The target is a eukaryotic thioredoxin domain-containing protein: MGGCVGKVLLLFDQSRRDEEEKLDYKGGNVHIINSKEIWDQKIAEANRDGKTVVANFSASWCGPCRVIAPIYAEMSKTYPQLMFLTIDVDDLVDFSSSWDIRATPTFFFLKDGQQVDKLVGANKPELEKKVQAIANNS

The starting binder is a nanobody, numbered sequentially along its chain: QVQLVESGGGLVQAGGSLRLSCAASGSTGSLGLMGWYRQAPGKQRDFLAVIMRVGGADYADSVKGRFTISRDNAKNTAYLQMNSLKVEDTAVYYCAANTKSRPSVVYWGQGTQVTVSS

Predicted complex (target, then binder):
Amino acid sequence: MGGCVGKVLLLFDQSRRDEEEKLDYKGGNVHIINSKEIWDQKIAEANRDGKTVVANFSASWCGPCRVIAPIYAEMSKTYPQLMFLTIDVDDLVDFSSSWDIRATPTFFFLKDGQQVDKLVGANKPELEKKVQAIANNS
Amino acid sequence: QVQLVESGGGLVQAGGSLRLSCAASGSTGSLGLMGWYRQAPGKQRDFLAVIMRVGGADYADSVKGRFTISRDNAKNTAYLQMNSLKVEDTAVYYCAANTKSRPSVVYWGQGTQVTVSS
Repeated sequence: MGGCVGKVLLLFDQSRRDEEEKLDYKGGNVHIINSKEIWDQKIAEANRDGKTVVANFSASWCGPCRVIAPIYAEMSKTYPQLMFLTIDVDDLVDFSSSWDIRATPTFFFLKDGQQVDKLVGANKPELEKKVQAIANNS
Repeated sequence: QVQLVESGGGLVQAGGSLRLSCAASGSTGSLGLMGWYRQAPGKQRDFLAVIMRVGGADYADSVKGRFTISRDNAKNTAYLQMNSLKVEDTAVYYCAANTKSRPSVVYWGQGTQVTVSS
């Protein structure tokens, strides 16, 4: 499952079924970041608690983002030693631009204020591998 | 409701350049992706380029390296810079956009003619 850039608009059939599928983080411990202030607060919290952060830059128009969202939510429960964040790139355009987001989803792994890994695209096996690796190191 | 109006089309010699603009008006507060398509006579409408609000862009292989999409979010306007134009680029060029709230609903402009002469 690859990332989303652009090709989503190649569909000429405007099926409403795709519109009705939302990014579903229900049942998990995923923190929705809707401002730079909340981002700063959560990063400071993670640093105080010694937690590595997984940050998911996502978009509502992105099919792979919708597929990975419930998996991401399940991981947030499986690995309570990590902090799971999600950012909608269209809600925080300037902030997301500063992270050089070229495709969604893009996952950053942050420890003590530094990026320690990155994954572009909705590759479930690779995401699980990376999450497990950083959970074992925290 | 979102209305899209293309401009900048016209007649150009092969090897030349054109810049198309697409201005969005109406309920534009939640514009999402903006993109460009084209349709030559007797052919299906082809994808050319698309751009995210954050600036990430993608292109059809047939135009990669020659065409550049950009956008000005404050003006709700997308641009298509077309360089090294070929006769086969002759088509009606259409702007498309969606909104964050209804991303599978695609709004289309009326199109602008681009004619590349040899």

Every structure and outcome here is computed by a predictive model, and none rests on a binding measurement.

What does S104K do in the binder's CDR3? It comes out level with the parent sequence in the prediction and is not kept. Ser104 only grazes the target's Gln14, whereas lysine reaches Arg16 and Asp18 but brings its positive charge near Arg16 and Arg66. Added contact and repulsion may cancel. Elsewhere, the binder's Val54 gains contact with Ile101 and loses a backbone hydrogen bond to Ser97.

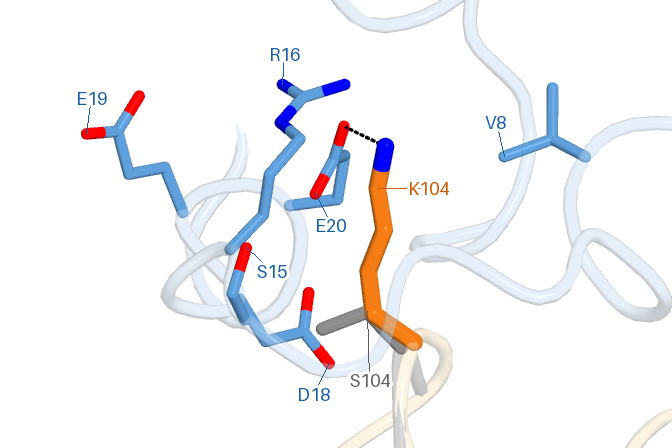
S104K is shown near the target's Arg16 and Asp18, with the old side chain gray, the new one orange and target residues blue. Throughout, dashed lines are the polar contacts of just the one model drawn; only those that persist from model to model count as bonds in the text.

How does P103Q, also in CDR3, compare? Predicted binding is about the same, and proline stays. Its ring rests against the target's Trp61. The glutamine variant has no reliable pose, so the contacts cannot explain the tie.

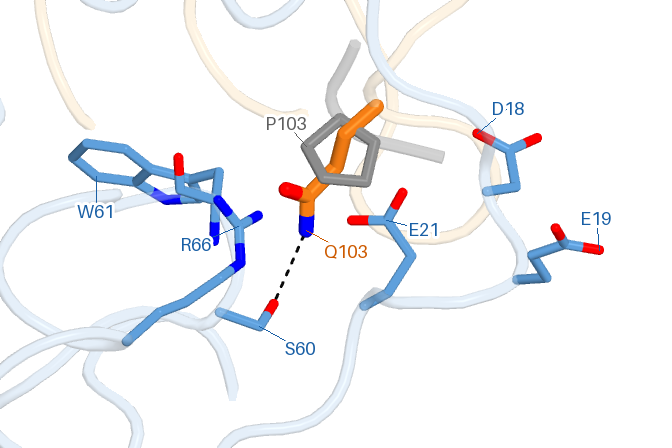
P103Q is shown with the target's Ser60, Trp61 and Arg66.

What happens with R53Y in CDR2? This change is predicted to weaken binding. Arg53 lies against the target's Asp90 and Val93, where a flexible, positive side chain plausibly suits the acidic surroundings better than a neutral ring. The tyrosine variant's placement is too uncertain to confirm this.

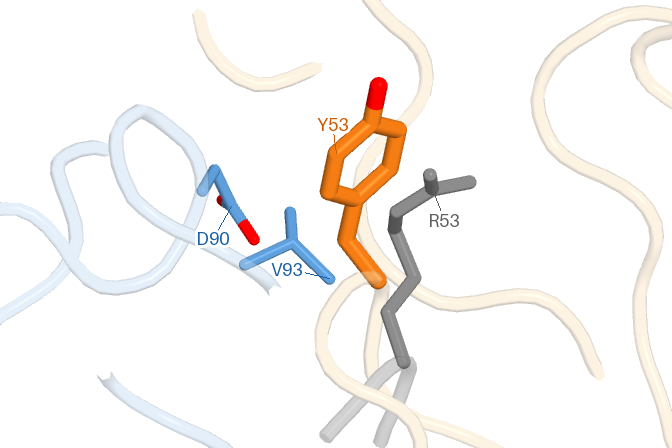
R53Y is shown with the target's Asp90 and Val93.

Does A57T in CDR2 alter the picture? The prediction hardly moves, so alanine remains. Both side chains just brush the target's Val5, suggesting that this position is too peripheral for the extra bulk and hydroxyl to matter.

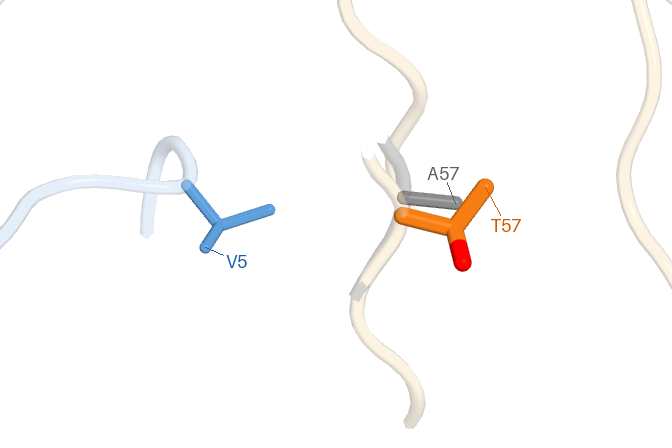
A57T is shown with the target's Val5.

How does the neighboring change D58E fare? It draws level with the parent sequence in the prediction and is set aside. Asp58 contacts the target's Val5, and the longer glutamate also reaches Gly6. Against that, the binder's Val54 loses its backbone hydrogen bond to Ser97, and its Trp108 loses contact with Phe12.

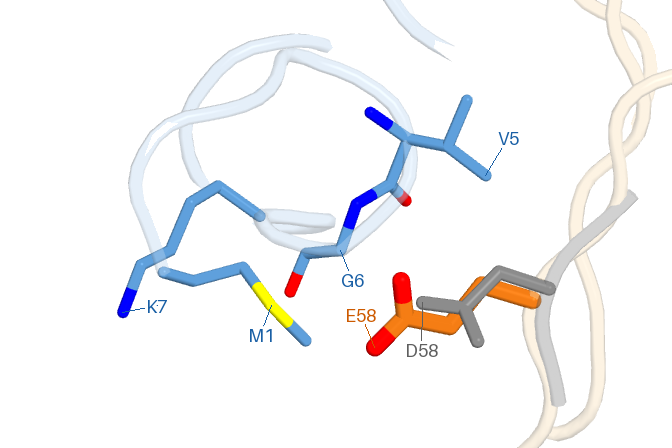
D58E is shown with the target's Val5, Gly6 and Lys7.

What follows from M52I in CDR2? The variant comes out behind in the prediction. Met52 sits against the target's Trp61, and its pliable, sulfur-containing chain is a good partner for an aromatic ring. Branched isoleucine may fit less well, though the model cannot place this variant with confidence.

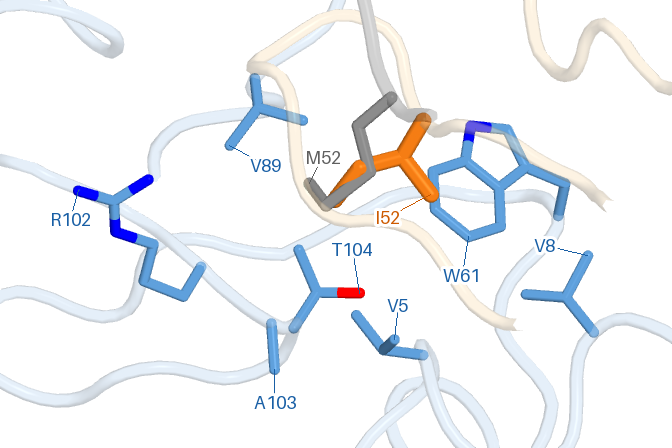
M52I is shown with the target's Trp61, Val89 and Arg102.

Where does G56K, further along CDR2, leave the design? Binding is predicted to weaken. Gly56 skims the target's Ile101 and Arg102, so lysine could crowd that loop or repel the arginine. With no dependable pose for the variant, both ideas remain inferences.

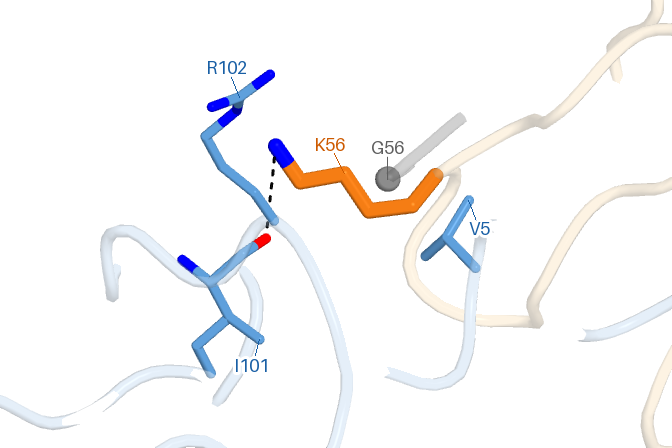
G56K is shown with the target's Ile101 and Arg102.

What is the effect of L33Y in CDR1? The prediction puts it behind the parent sequence. Leu33 makes hydrophobic contact with the target's Leu9 and Trp61. Tyrosine may be too large or too polar for that space, but its variant yields no trustworthy pose.

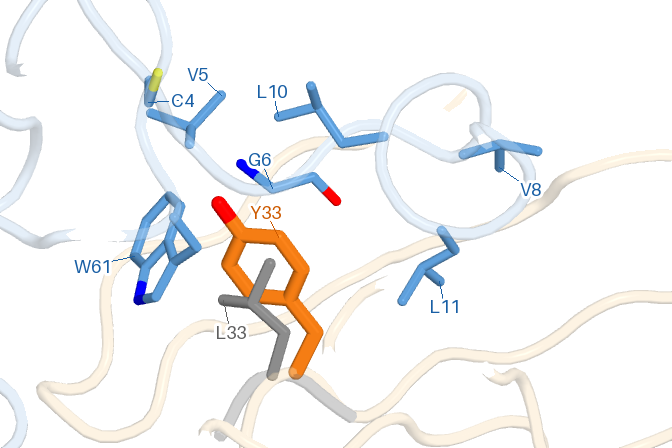
L33Y is shown with the target's Val8, Leu10 and Trp61.

How does G55L in CDR2 turn out? It is predicted to weaken binding. Gly55 has no consistent contact with the target, and the leucine variant's pose is uncertain, so contacts offer no explanation. The loop may need glycine's small size or backbone freedom.

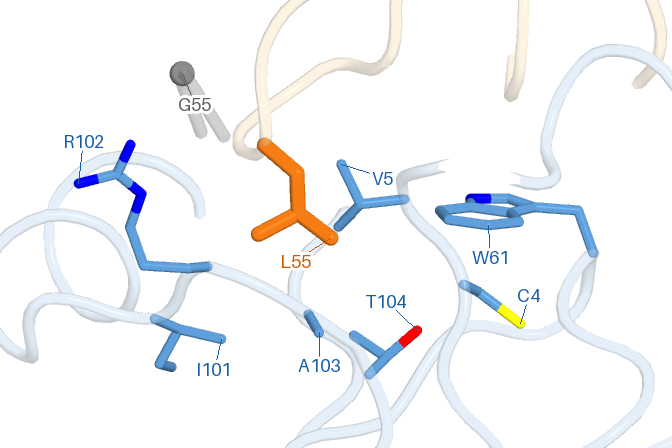
G55L is shown with the target's Ile101, Arg102 and Ala103.

What about D58H in CDR2? Predicted binding is essentially unchanged, and aspartate stays. Whether histidine keeps the contact with the target's Val5 is unclear, because the pose is unreliable. Since glutamate also ties, this position seems tolerant of both shape and charge.

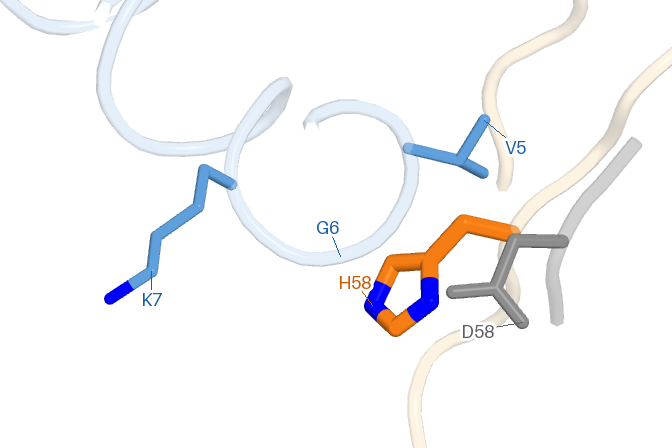
D58H is shown with the target's Val5, Gly6 and Lys7.

What does G32V do in CDR1? It comes out far ahead in the prediction and becomes the parent sequence. Gly32 makes no lasting contact, while valine nestles against the target's Trp61 and Asp90, probably filling a gap beside the aromatic ring. The binder's Lys100 also gains a salt bridge to Asp88. Two backbone hydrogen bonds disappear, from the binder's Val54 to Ser97 and from its Lys100 to Ser60, but the gains appear to outweigh them.

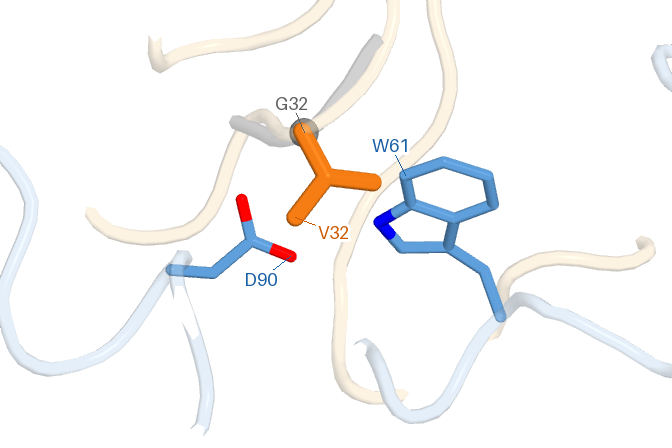
G32V is shown with the target's Trp61 and Asp90.

How does S104D in CDR3 compare with this parent sequence? The two are about even in the prediction, so serine remains. Ser104 now rests against the target's Gln14, whereas aspartate makes only glancing contact with Ser15 and Arg16. Neither charge helps here, suggesting that the position contributes little.

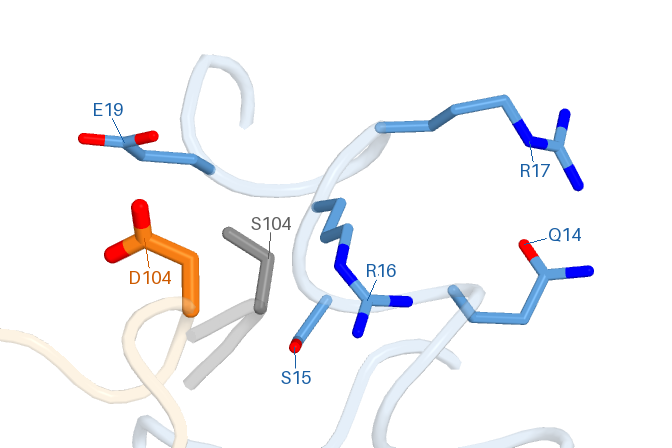
S104D is shown with the target's Gln14, Ser15 and Arg16.

What happens with V54T in CDR2? The change is predicted to strengthen binding and joins Val32 in the parent sequence. Val54 lies against the target's Val89, Val93 and Ile101. Threonine has a similar shape, but its hydroxyl forms a hydrogen bond to the backbone of Ile101. That bond may seat the whole loop, since the binder's Arg53 gains a hydrogen bond to the Asp90 backbone and the backbone of its Gly55 gains one to Arg102. In the framework, Phe47 picks up contact with the target's Val8.

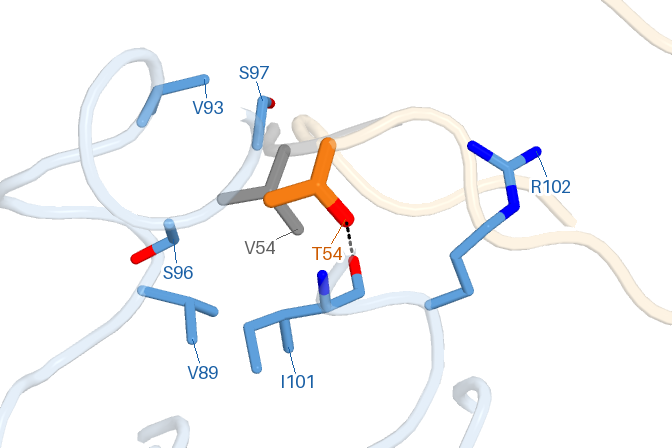
V54T is shown with the target's Val89, Val93, Ile101 and Arg102.

How does the same exchange fare in CDR3, as V106T? It falls behind in the prediction and is dropped. Val106 only grazes the target's Gln14, and threonine holds no regular contact. The binder also loses the contacts of Phe47 with Val8 and of Arg53 with Asp90. The local contacts do not explain this, so the effect may be indirect, through the shape of CDR3.

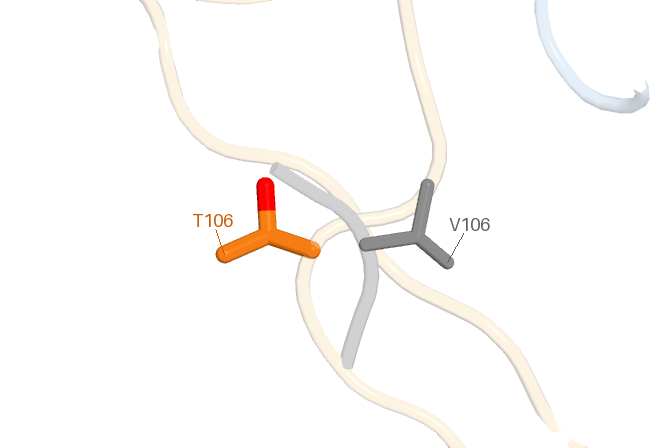
V106T is shown with the old binder laid onto the new pose and no target residue close enough to be drawn.

What does V32G do to the current CDR1? Restoring glycine is predicted to weaken binding. Valine's close fit against the target's Trp61 and Asp90 dwindles to a light touch. The binder's Lys100 loses its salt bridge to Asp88, its Arg53 loses the hydrogen bond to Asp90, and its Phe47 leaves Val8. A hydrogen bond from the binder's Tyr37 to the Leu9 backbone does not compensate. Val32 thus appears to matter with either valine or threonine at position 54.

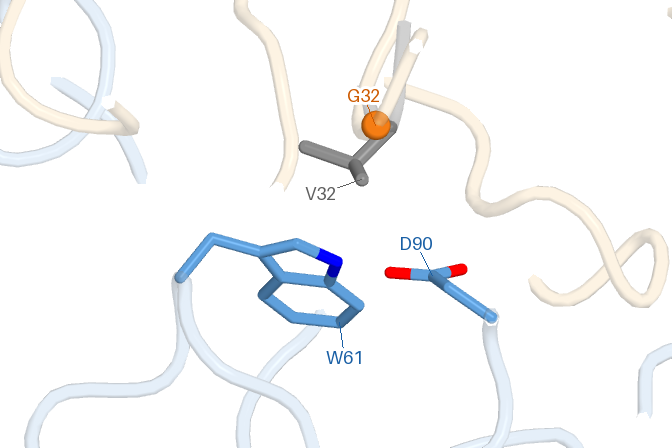
V32G is shown with the target's Trp61 and Asp90.

Where does G55R in CDR2 land? It comes out far behind in the prediction. The backbone of Gly55 now hydrogen-bonds to the target's Arg102, but the new arginine scarcely reaches that residue, and the binder's Arg53 loses contact with Asp90. Like charges could contribute, yet neutral leucine also falls behind, which points to size or backbone strain.

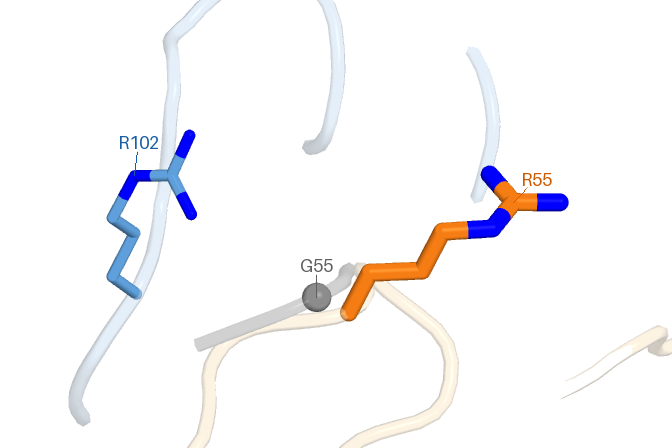
G55R is shown with the target's Arg102.

And what of G55W at the same position? This change is predicted to weaken binding greatly. The variant has no credible pose, so the fate of the hydrogen bond to the target's Arg102 is unknown. Aliphatic, charged and aromatic replacements all trail glycine, consistent with a tight turn that has little room for a large side chain.

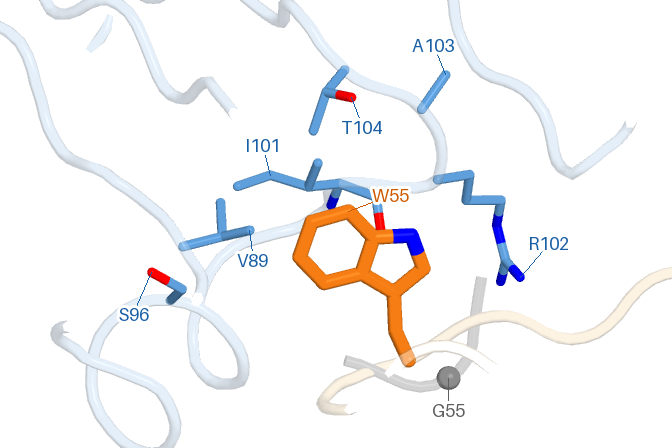
G55W is shown with the target's Ile101, Arg102 and Ala103.

What is the effect of T54A in CDR2? The prediction places it behind, and threonine stays. Alanine cannot make the hydrogen bond to the backbone of the target's Ile101, and it only brushes Val89, Val93, Ser96 and Ser97. The binder gains a contact from Tyr37 to Leu10, but loses those from Gly55 to Arg102, Arg53 to Asp90 and Phe47 to Val8. Since both valine and alanine trail threonine, the hydroxyl is the likely advantage.

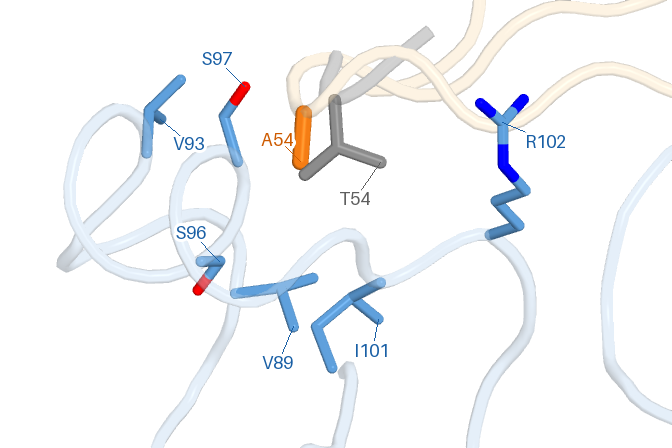
T54A is shown with the target's Val89, Val93, Ser97 and Ile101.

The best design overall carries G32V and V54T. It comes out far ahead of the start in the prediction, and its modelled interface is moderately confident.

Its sequence is: QVQLVESGGGLVQAGGSLRLSCAASGSTGSLVLMGWYRQAPGKQRDFLAVIMRTGGADYADSVKGRFTISRDNAKNTAYLQMNSLKVEDTAVYYCAANTKSRPSVVYWGQGTQVTVSS

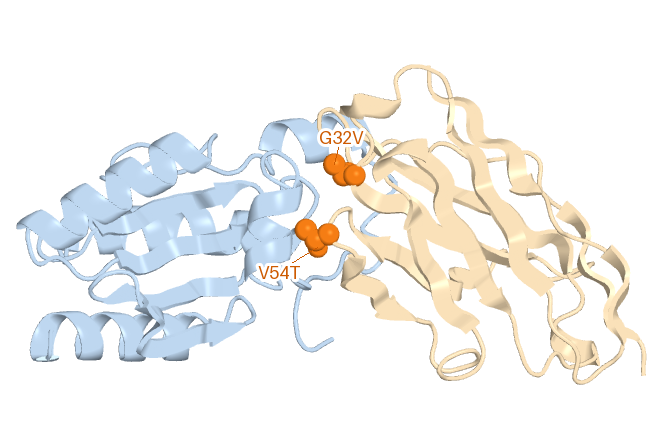
The whole final complex is shown with the target pale blue, the binder pale orange and the side chains changed by G32V and V54T as orange spheres.

The predictions favor a binder that surrounds the target's Trp61 with nonpolar side chains: Val32, Leu33, Met52 and Pro103, although the proline can give way to glutamine. At the target's acidic patch they favor positive residues, with Arg53 against Asp90 and Lys100 bridging to Asp88 and Asp91. Along the target's Ile101 and Arg102, they favor hydrogen bonds from a small hydroxyl side chain, Thr54, and from the backbone of Gly55. The binder's Phe47, Val50 and Asp58 add contacts near the target's N terminus.

Binder positions 57, 58 and 104 tolerate the changes tried without predicted gain. The predictions argue against large side chains in place of Gly55 or Gly56, tyrosine at 33 or 53, isoleucine at 52, threonine at 106, and shrinking Val32 or Thr54.